Target, leucine carboxyl methyltransferase (possibly a single domain of it): MKTKLNDISETMLIPLYSRSCETRKIDGMIQDPKAIEMVSNIDHDFSKLENSKTTQLGVSCRTLILDEQTKKFIKENPDGVCISVGCGLDTRFECVNNGKITWYDLDLPEVIDIRKQFFDNNDQQKMISESIFDESWIYKLIIKEKMFYLYLKEF

Starting design, a 69-residue minibinder: QVEMYKDGGEYDIVIQIKPKNAKEVLKKIIAILQEFKGELDKTKDEKVREKLVKEMAKELAELVEEFEQ

Predicted starting complex, target first:
Amino acid sequence: MKTKLNDISETMLIPLYSRSCETRKIDGMIQDPKAIEMVSNIDHDFSKLENSKTTQLGVSCRTLILDEQTKKFIKENPDGVCISVGCGLDTRFECVNNGKITWYDLDLPEVIDIRKQFFDNNDQQKMISESIFDESWIYKLIIKEKMFYLYLKEF
Amino acid sequence: QVEMYKDGGEYDIVIQIKPKNAKEVLKKIIAILQEFKGELDKTKDEKVREKLVKEMAKELAELVEEFEQ
């Protein structure tokens, strides 16, 4: 059964598709099987999305840089808190997880409703269905004496 | 520490926040983001947008540095 997209913009799908394409390559820079799964289960014509070699290279390099920066934070703060704002269908938690960090994925309700079809809350990773500009989400965070890593996507 | 990464016509920003006053810092970050989002929505000129994002990142960095004392 394929997931239907109602109001998802191409800006959410283009990085997803790029990661899936790179993962399919024999010597690809990215290993993200979840991205392949999501592309296979979304009711959308991905052949219409921009997928130039320059775009795929840019997305791949950016993914590697951001994943490595997140891993560096996690290595220095193994029980820290990561907050991904504008998370879309991002798979970074699965790519960087150390088994100890706390991870929040925050986006608008319409995006989180779609995300829930591929991801589940667990002891480490939780979704927040709110606008970043509504301060109420801050009160949903588990406040500890831990470093916070705030990631603002596609600003 | 505040770091900025460009991807096409959009930007990703990473902010590390110390635990002391984290909730207050997060609220102030939101206020800065809201102010600059309004300005960014008014233009599609990439040079103007880049200047705005760099200015926003500078304000975010100043905020974080203030709370590290």

The site centres on a target strand, F148 to L152, which pairs with the binder's second strand through backbone hydrogen bonds. On one side, the binder's first strand meets a helical surface carrying target R62, I65 and L66. On the other, its first helix lies against target F133, W137, I138 and Y139.

All structures and binding effects here are computed, not measured. Each candidate adds binder mutations to the baseline, the best design so far.

## Candidate 1: positions 13 and 17

With I to Y at both positions 13 and 17, predicted affinity decreases. Both second-strand residues keep their backbone hydrogen bonds. Y13 adds target F155 to its contact with L152, while Y17 shifts from target L150 to F148. Nearby, binder P19 loses its hold on target E145, K146 and M147. The larger rings may displace that loop, though neither is tested alone. The baseline stays.

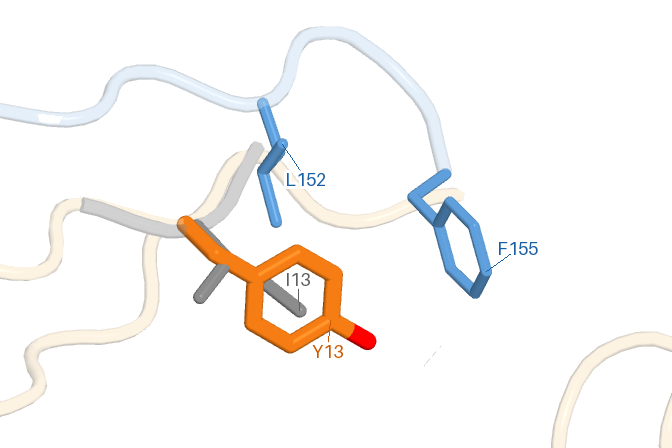
I to Y at position 13 beside target L152 and F155, with the old side chain gray, the new one orange and target residues blue. Here and below, any dashes link polar atoms that lie close in one sampled model; only those that persist from model to model count as bonds in the text.

## Candidate 2: positions 17 and 23

I to V at position 17 and K to R at position 23 leave predicted binding about the same. The shorter valine keeps its backbone pairing but no longer reaches target L150. In the first helix, arginine retains target I138 and Y139 and adds I143. These changes may be minor or may offset each other, and neither is kept.

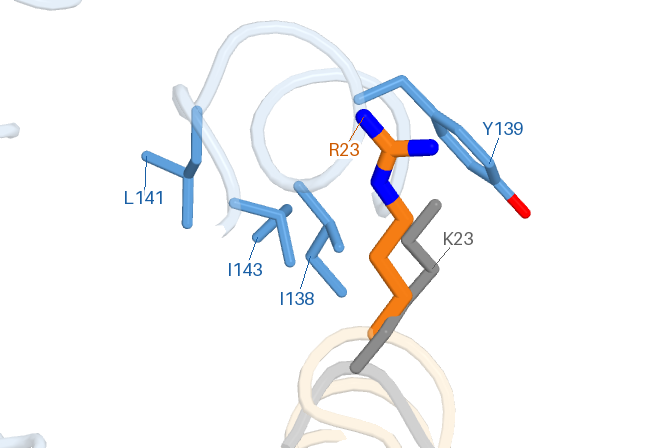
K to R at position 23, with target I138, Y139, L141 and I143.

## Candidate 3: position 23

On its own, K to R at position 23 comes out level with the baseline. Arginine again extends to target I143, and it donates a hydrogen bond to the backbone of target L141. The extra contacts bring no predicted benefit, so lysine stays. This also suggests that the valine in candidate 2 costs little.

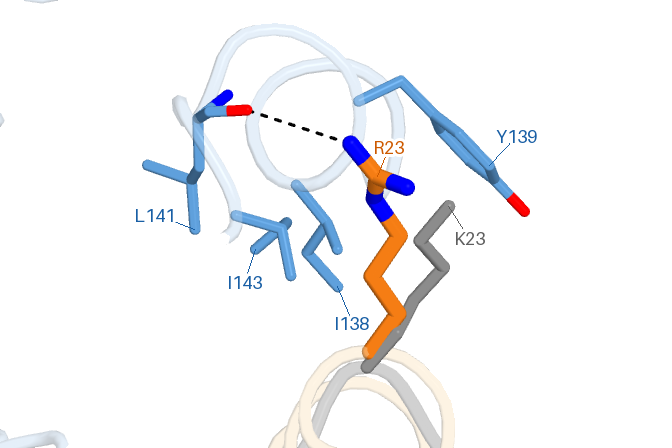
K to R at position 23 near target I138, Y139, L141 and I143.

## Candidate 4: positions 16 and 23

Pairing Q to K at position 16 with K to R at position 23 leaves predicted affinity essentially unchanged. In the second strand, Q16 rests against target F73 and Y149, whereas lysine touches only Y149. R23 repeats its contacts from candidate 3. Since that mutation is neutral alone, the F73 contact appears dispensable. The baseline stands.

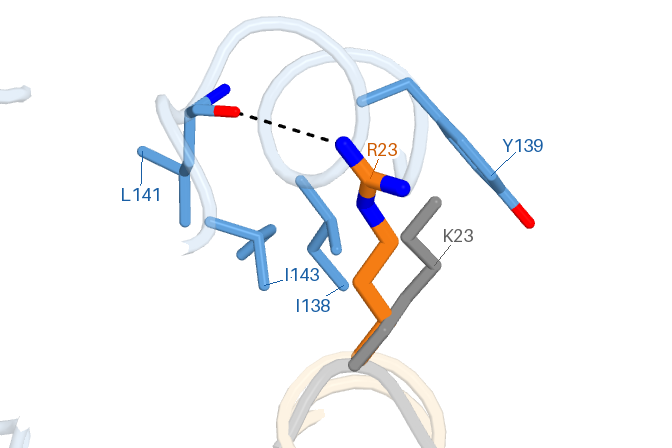
Target I138, Y139, L141 and I143 around K to R at position 23.

## Candidate 5: positions 17 and 19

With I to V at position 17 and P to M at position 19, the candidate comes out behind in the prediction. V17 trades target L150 for F148. In the following loop, proline sits against target E145, K146 and M147, but methionine only grazes E145 and K146. Because valine is tolerated in candidate 2, the likelier cause is the loss of proline, whose ring may hold the loop in shape. Both mutations are dropped.

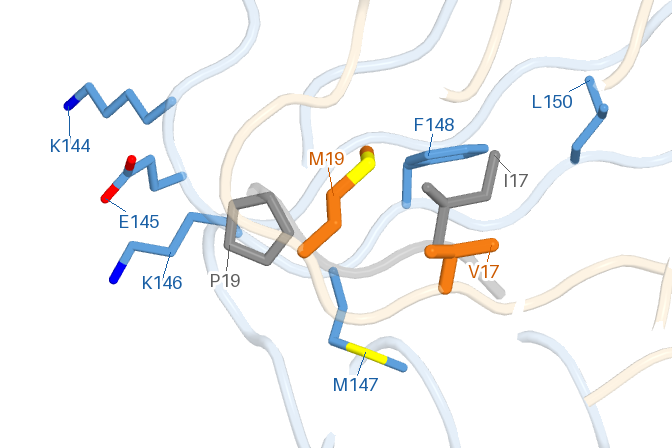
I to V at position 17 and P to M at position 19, with target K144 to F148 and L150.

## Candidate 6: positions 15 and 19

I to L at position 15 and P to N at position 19 make predicted binding weaker. Leucine preserves both the backbone pairing and the side-chain contact with target L150. Asparagine only skims target E145 to F148, where proline makes steady contact with the loop. This again hints at a need for proline, although a cost from leucine cannot be excluded. Neither is retained.

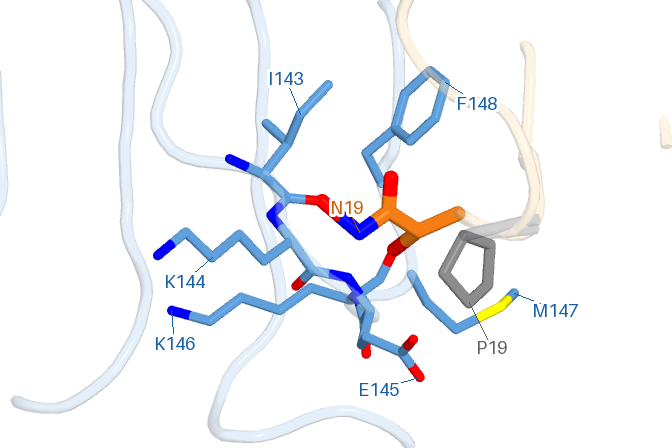
P to N at position 19 alongside target I143 to F148.

## Candidate 7: position 7

After D to F at position 7, predicted affinity increases. This first-strand residue gives up a salt bridge to target R62, but the ring still lies against that arginine and also reaches target I65 and L66. Binder Y5 gains a hydrogen bond to target Q69. Covering the hydrophobic patch is probably worth more than the ion pair, which must compete with water. F7 enters the baseline.

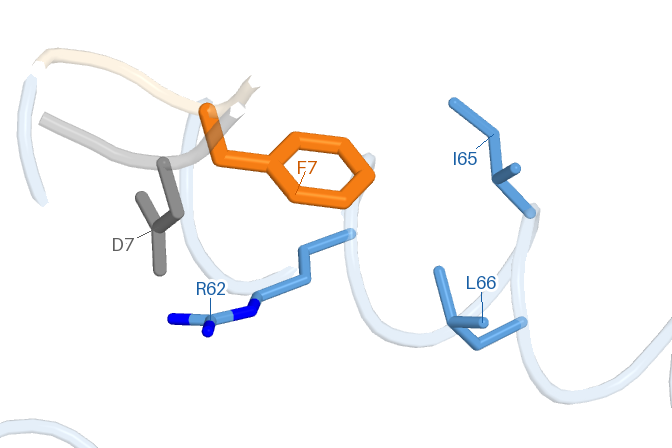
D to F at position 7, with target R62, I65 and L66.

## Candidate 8: positions 5 and 29

When Y to N at position 5 accompanies I to T at position 29, predicted binding is weaker. In the first strand, Y5 covers target I65, L66 and Q69 and hydrogen bonds to Q69, while asparagine scarcely reaches Q69. In the first helix, threonine gives up most of isoleucine's contact with target L150. Both mutations remove nonpolar surface, so either could be responsible. Both are set aside.

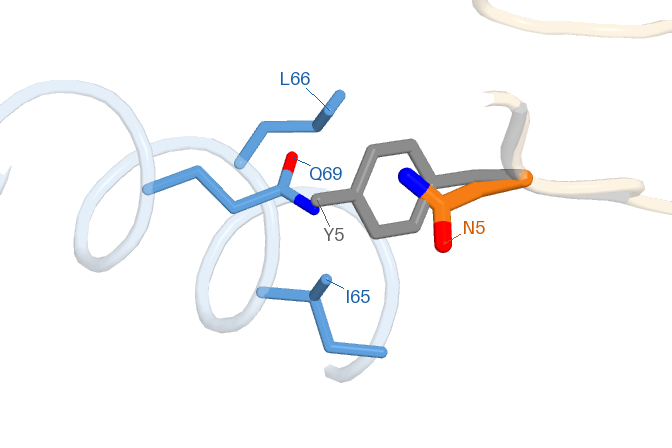
Y to N at position 5 beside target I65, L66 and Q69.

## Candidate 9: position 14

V to I at position 14 makes no appreciable difference to predicted affinity. The second-strand side chain stays against target Y149 and now also reaches Q69. Both residues are beta-branched and suit a strand, which may explain the tolerance. The baseline keeps valine.

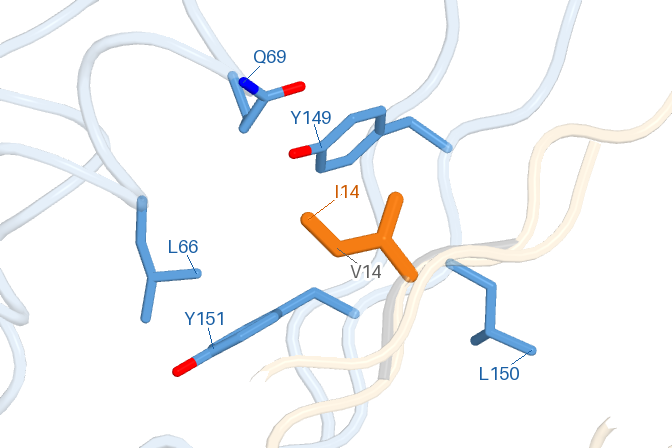
V to I at position 14 among target L66, Q69, Y149, L150 and Y151.

## Candidate 10: positions 16 and 30

With Q to M at position 16 and I to A at position 30, the prediction is about even. Methionine preserves the contacts with target F73 and Y149. In the first helix, I30 lies against target F133, W137 and I138, whereas alanine merely brushes I132 and F133. Binder L26 picks up target W137, but the contacts do not clearly explain why the truncation is tolerated. Neither mutation is adopted.

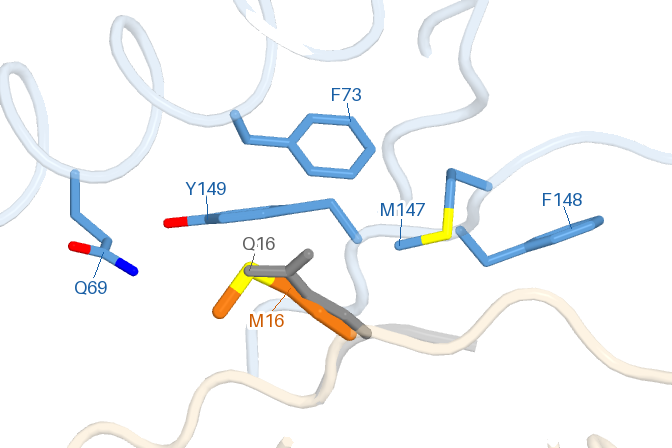
Q to M at position 16, with target Q69, F73, M147, F148 and Y149.

## Candidate 11: position 23

K to R at position 23, now in the presence of F7, leaves predicted binding much as it is. Lysine here touches target I138 and I143. Arginine adds target Y139 and the hydrogen bond to the L141 backbone, perhaps offset by the cost of fixing a flexible side chain. Lysine remains.

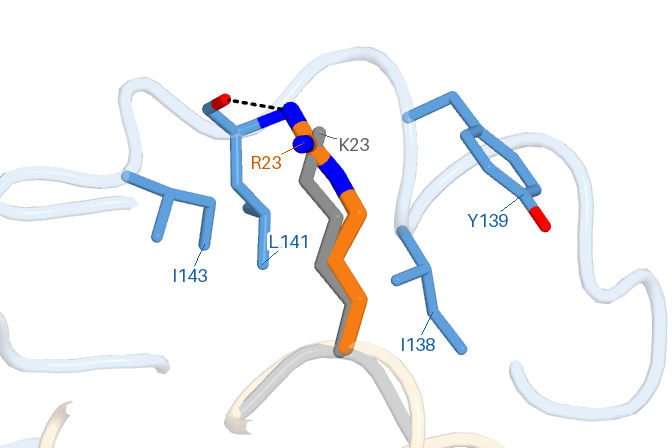
K to R at position 23 beside target I138, Y139, L141 and I143.

## Candidate 12: position 59

Under E to K at position 59, predicted affinity holds steady. This second-helix position makes no lasting target contact with either side chain, which probably explains why reversing its charge matters so little. The baseline is unchanged.

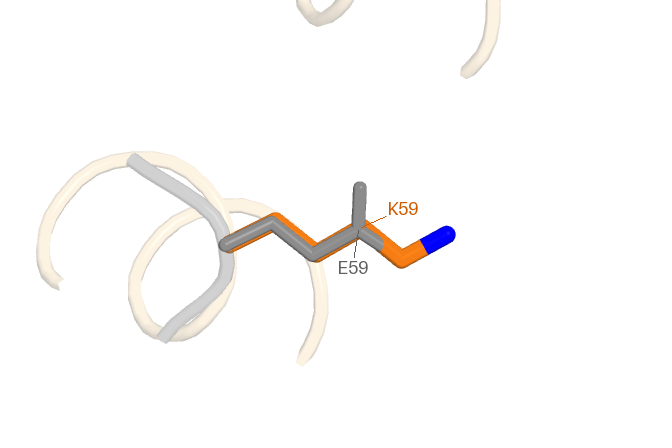
E to K at position 59, with no target residue near enough to be drawn.

## Candidate 13: positions 3 and 30

E to H at position 3 with I to V at position 30 roughly ties the baseline in the prediction. Histidine loses the first-strand glutamate's marginal contact with target Q69. Valine keeps target F133 and W137 but loses I138. Together with the alanine result, this suggests that position 30 tolerates smaller side chains. Neither mutation carries forward.

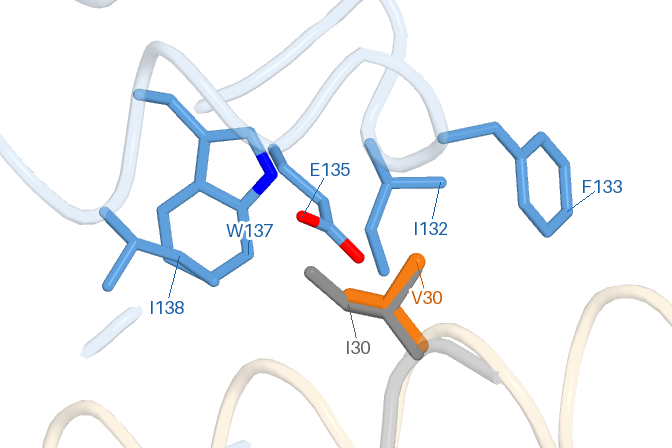
I to V at position 30, with target I132, F133, E135, W137 and I138.

## Candidate 14: position 3

E to K at position 3 has no clear effect on predicted binding. Where glutamate hardly meets target Q69, lysine forms a hydrogen bond, but it also brings a positive charge close to target K72. The effects may cancel, or both may be small. Glutamate stays.

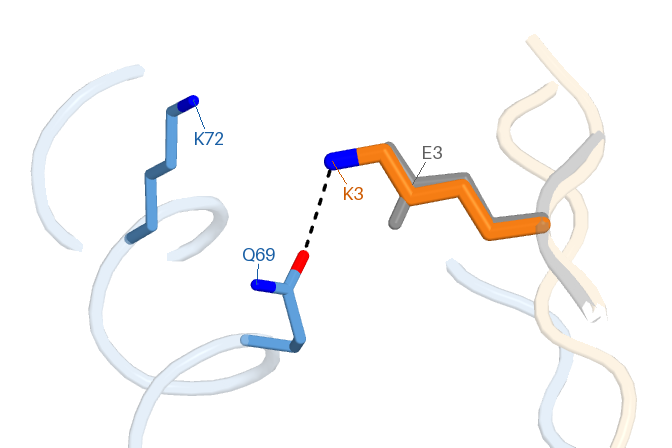
E to K at position 3 near target Q69 and K72.

## Candidate 15: positions 14 and 26

With V to I at position 14 and L to F at position 26, the candidate comes out ahead in the prediction. I14 touches target Y149, just as valine does. In the first helix, L26 reaches only target I138, while phenylalanine extends into a hydrophobic pocket of target I83, W137, I138, L141, F148 and L150. Candidate 9 shows the isoleucine to be neutral alone on this baseline, so filling the pocket most likely supplies the gain. Both mutations join the baseline.

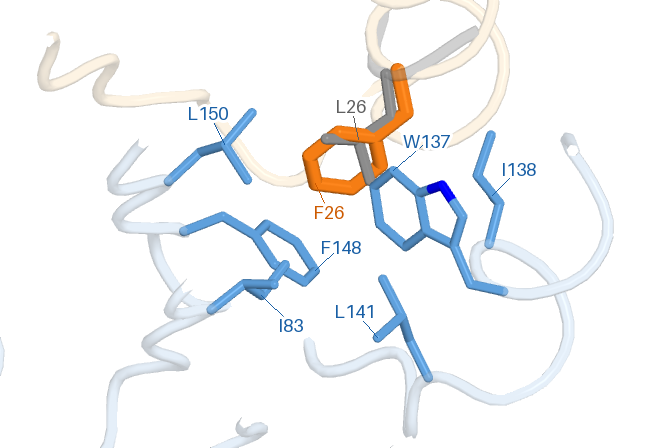
L to F at position 26 among target I83, W137, I138, L141, F148 and L150.

## Candidate 16: positions 7 and 14

Following F to R at position 7 and I to V at position 14, predicted affinity decreases. Arginine forms a salt bridge with target E154, but leaves I65 and L66 and sits near the positive charges of target R62 and K153. Binder D12 also loses its salt bridge to R62. V14 keeps target Y149 and adds Y151. As valine and isoleucine fare alike in candidate 9, lost hydrophobic cover and repulsion at position 7 are the probable causes. The baseline holds.

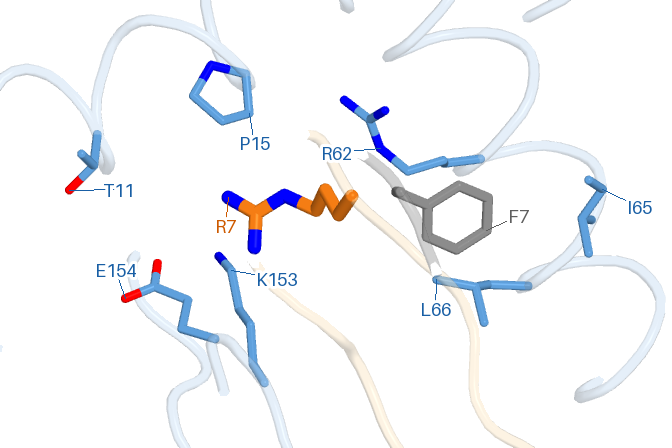
F to R at position 7, with target residues including R62, I65, L66, K153 and E154.

## Candidate 17: positions 16 and 19

Q to Y at position 16 and P to F at position 19 make predicted binding much weaker. Tyrosine retains target F73 and Y149. Phenylalanine keeps target E145 and K146 and gains a backbone hydrogen bond to K146, but loses M147. These modest changes do not explain so large a drop. Losing proline's constraint would fit candidates 5 and 6, though tyrosine may contribute. Both are discarded.

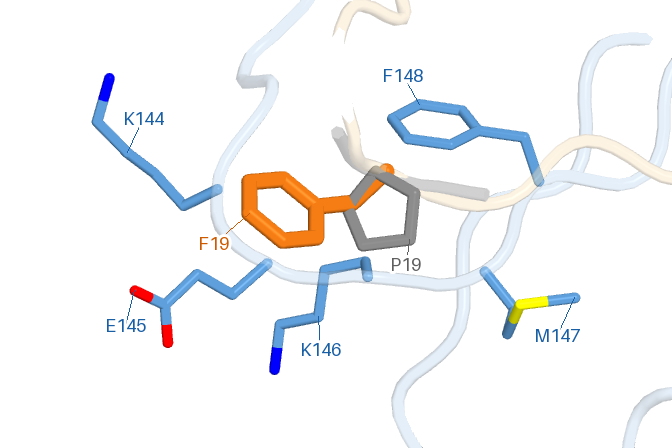
P to F at position 19 alongside target K144 to F148.

## Candidate 18: positions 10 and 26

E to Q at position 10 with F to H at position 26 falls behind in the prediction. At the start of the second strand, glutamine touches target E154 as glutamate does. Histidine keeps target W137, I138, L141 and F148 but loses I83 and L150. A smaller, more polar ring plausibly suits this pocket less well, although the pairing leaves that unproven. The baseline keeps E10 and F26.

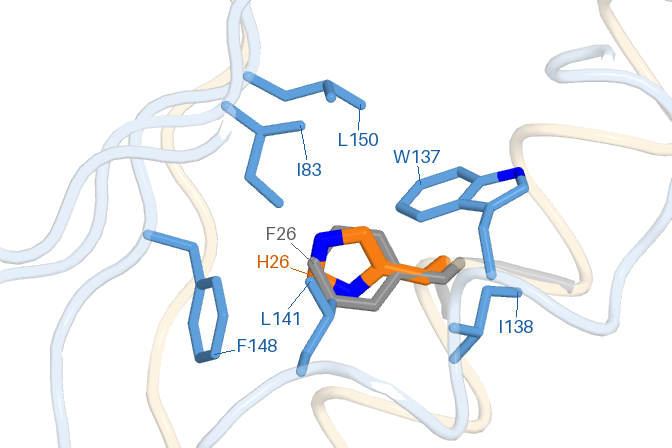
F to H at position 26 among target I83, W137, I138, L141, F148 and L150.

## Candidate 19: position 15

With I to R at position 15, predicted affinity decreases sharply. Isoleucine lies against target L150 and pairs with its backbone in the middle of the strand. Arginine loses both interactions, leaving only glancing contact with target F148 to L150. Farther away, binder Y5 loses target Q69 and binder F7 loses target I65. A long, charged side chain in this nonpolar setting seems to unsettle the wider interface. The mutation is not kept.

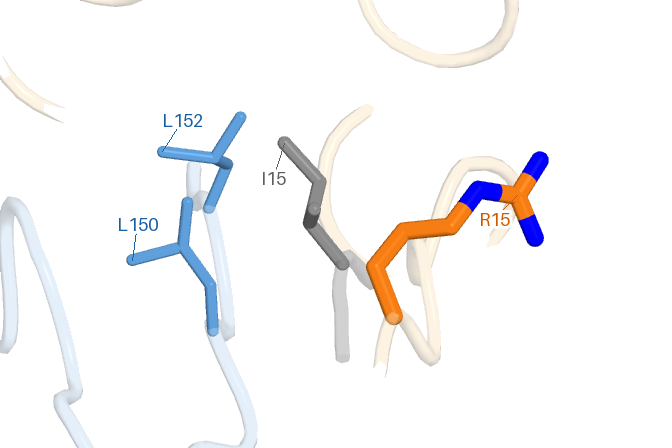
I to R at position 15, with target L150 and L152.

## The resulting design

The best design overall is candidate 15: QVEMYKFGGEYDIIIQIKPKNAKEVFKKIIAILQEFKGELDKTKDEKVREKLVKEMAKELAELVEEFEQ

It carries D to F at position 7, V to I at position 14 and L to F at position 26. Its predicted binding is much stronger than that of the starting design, and its interface is modelled with confidence.

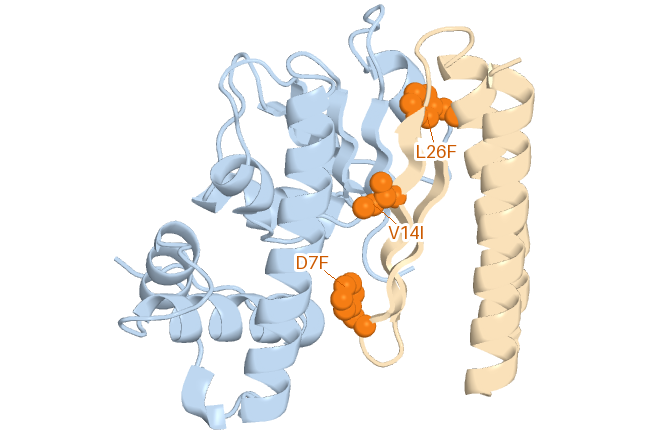
The whole final complex, with the target pale blue, the binder pale orange and side chains that differ from the start as orange spheres.

The predictions favor an intact strand pairing with hydrophobic cover on both sides. Binder Y11, I13, I15 and I17 supply the backbone hydrogen bonds, and position 15 appears to need a nonpolar side chain against target L150. Phenylalanine is the best residue tried at position 7, over target I65 and L66, and at position 26, in the pocket that reaches target I83 and L150. P19 is worth preserving, since every candidate replacing it falls behind, though always with a second mutation. Binder Y5 and I29 are likewise best kept large and mostly nonpolar, on evidence that does not separate them.

The mutations at positions 3, 14, 23, 30 and 59 appear to offer little, even when they add a hydrogen bond. The predictions argue against arginine at positions 7 and 15 and, less directly, against histidine at position 26 and paired tyrosines at positions 13 and 17. On this target, they favor covering nonpolar surface over adding polar contacts, provided the strand pairing and the loop after it stay in place.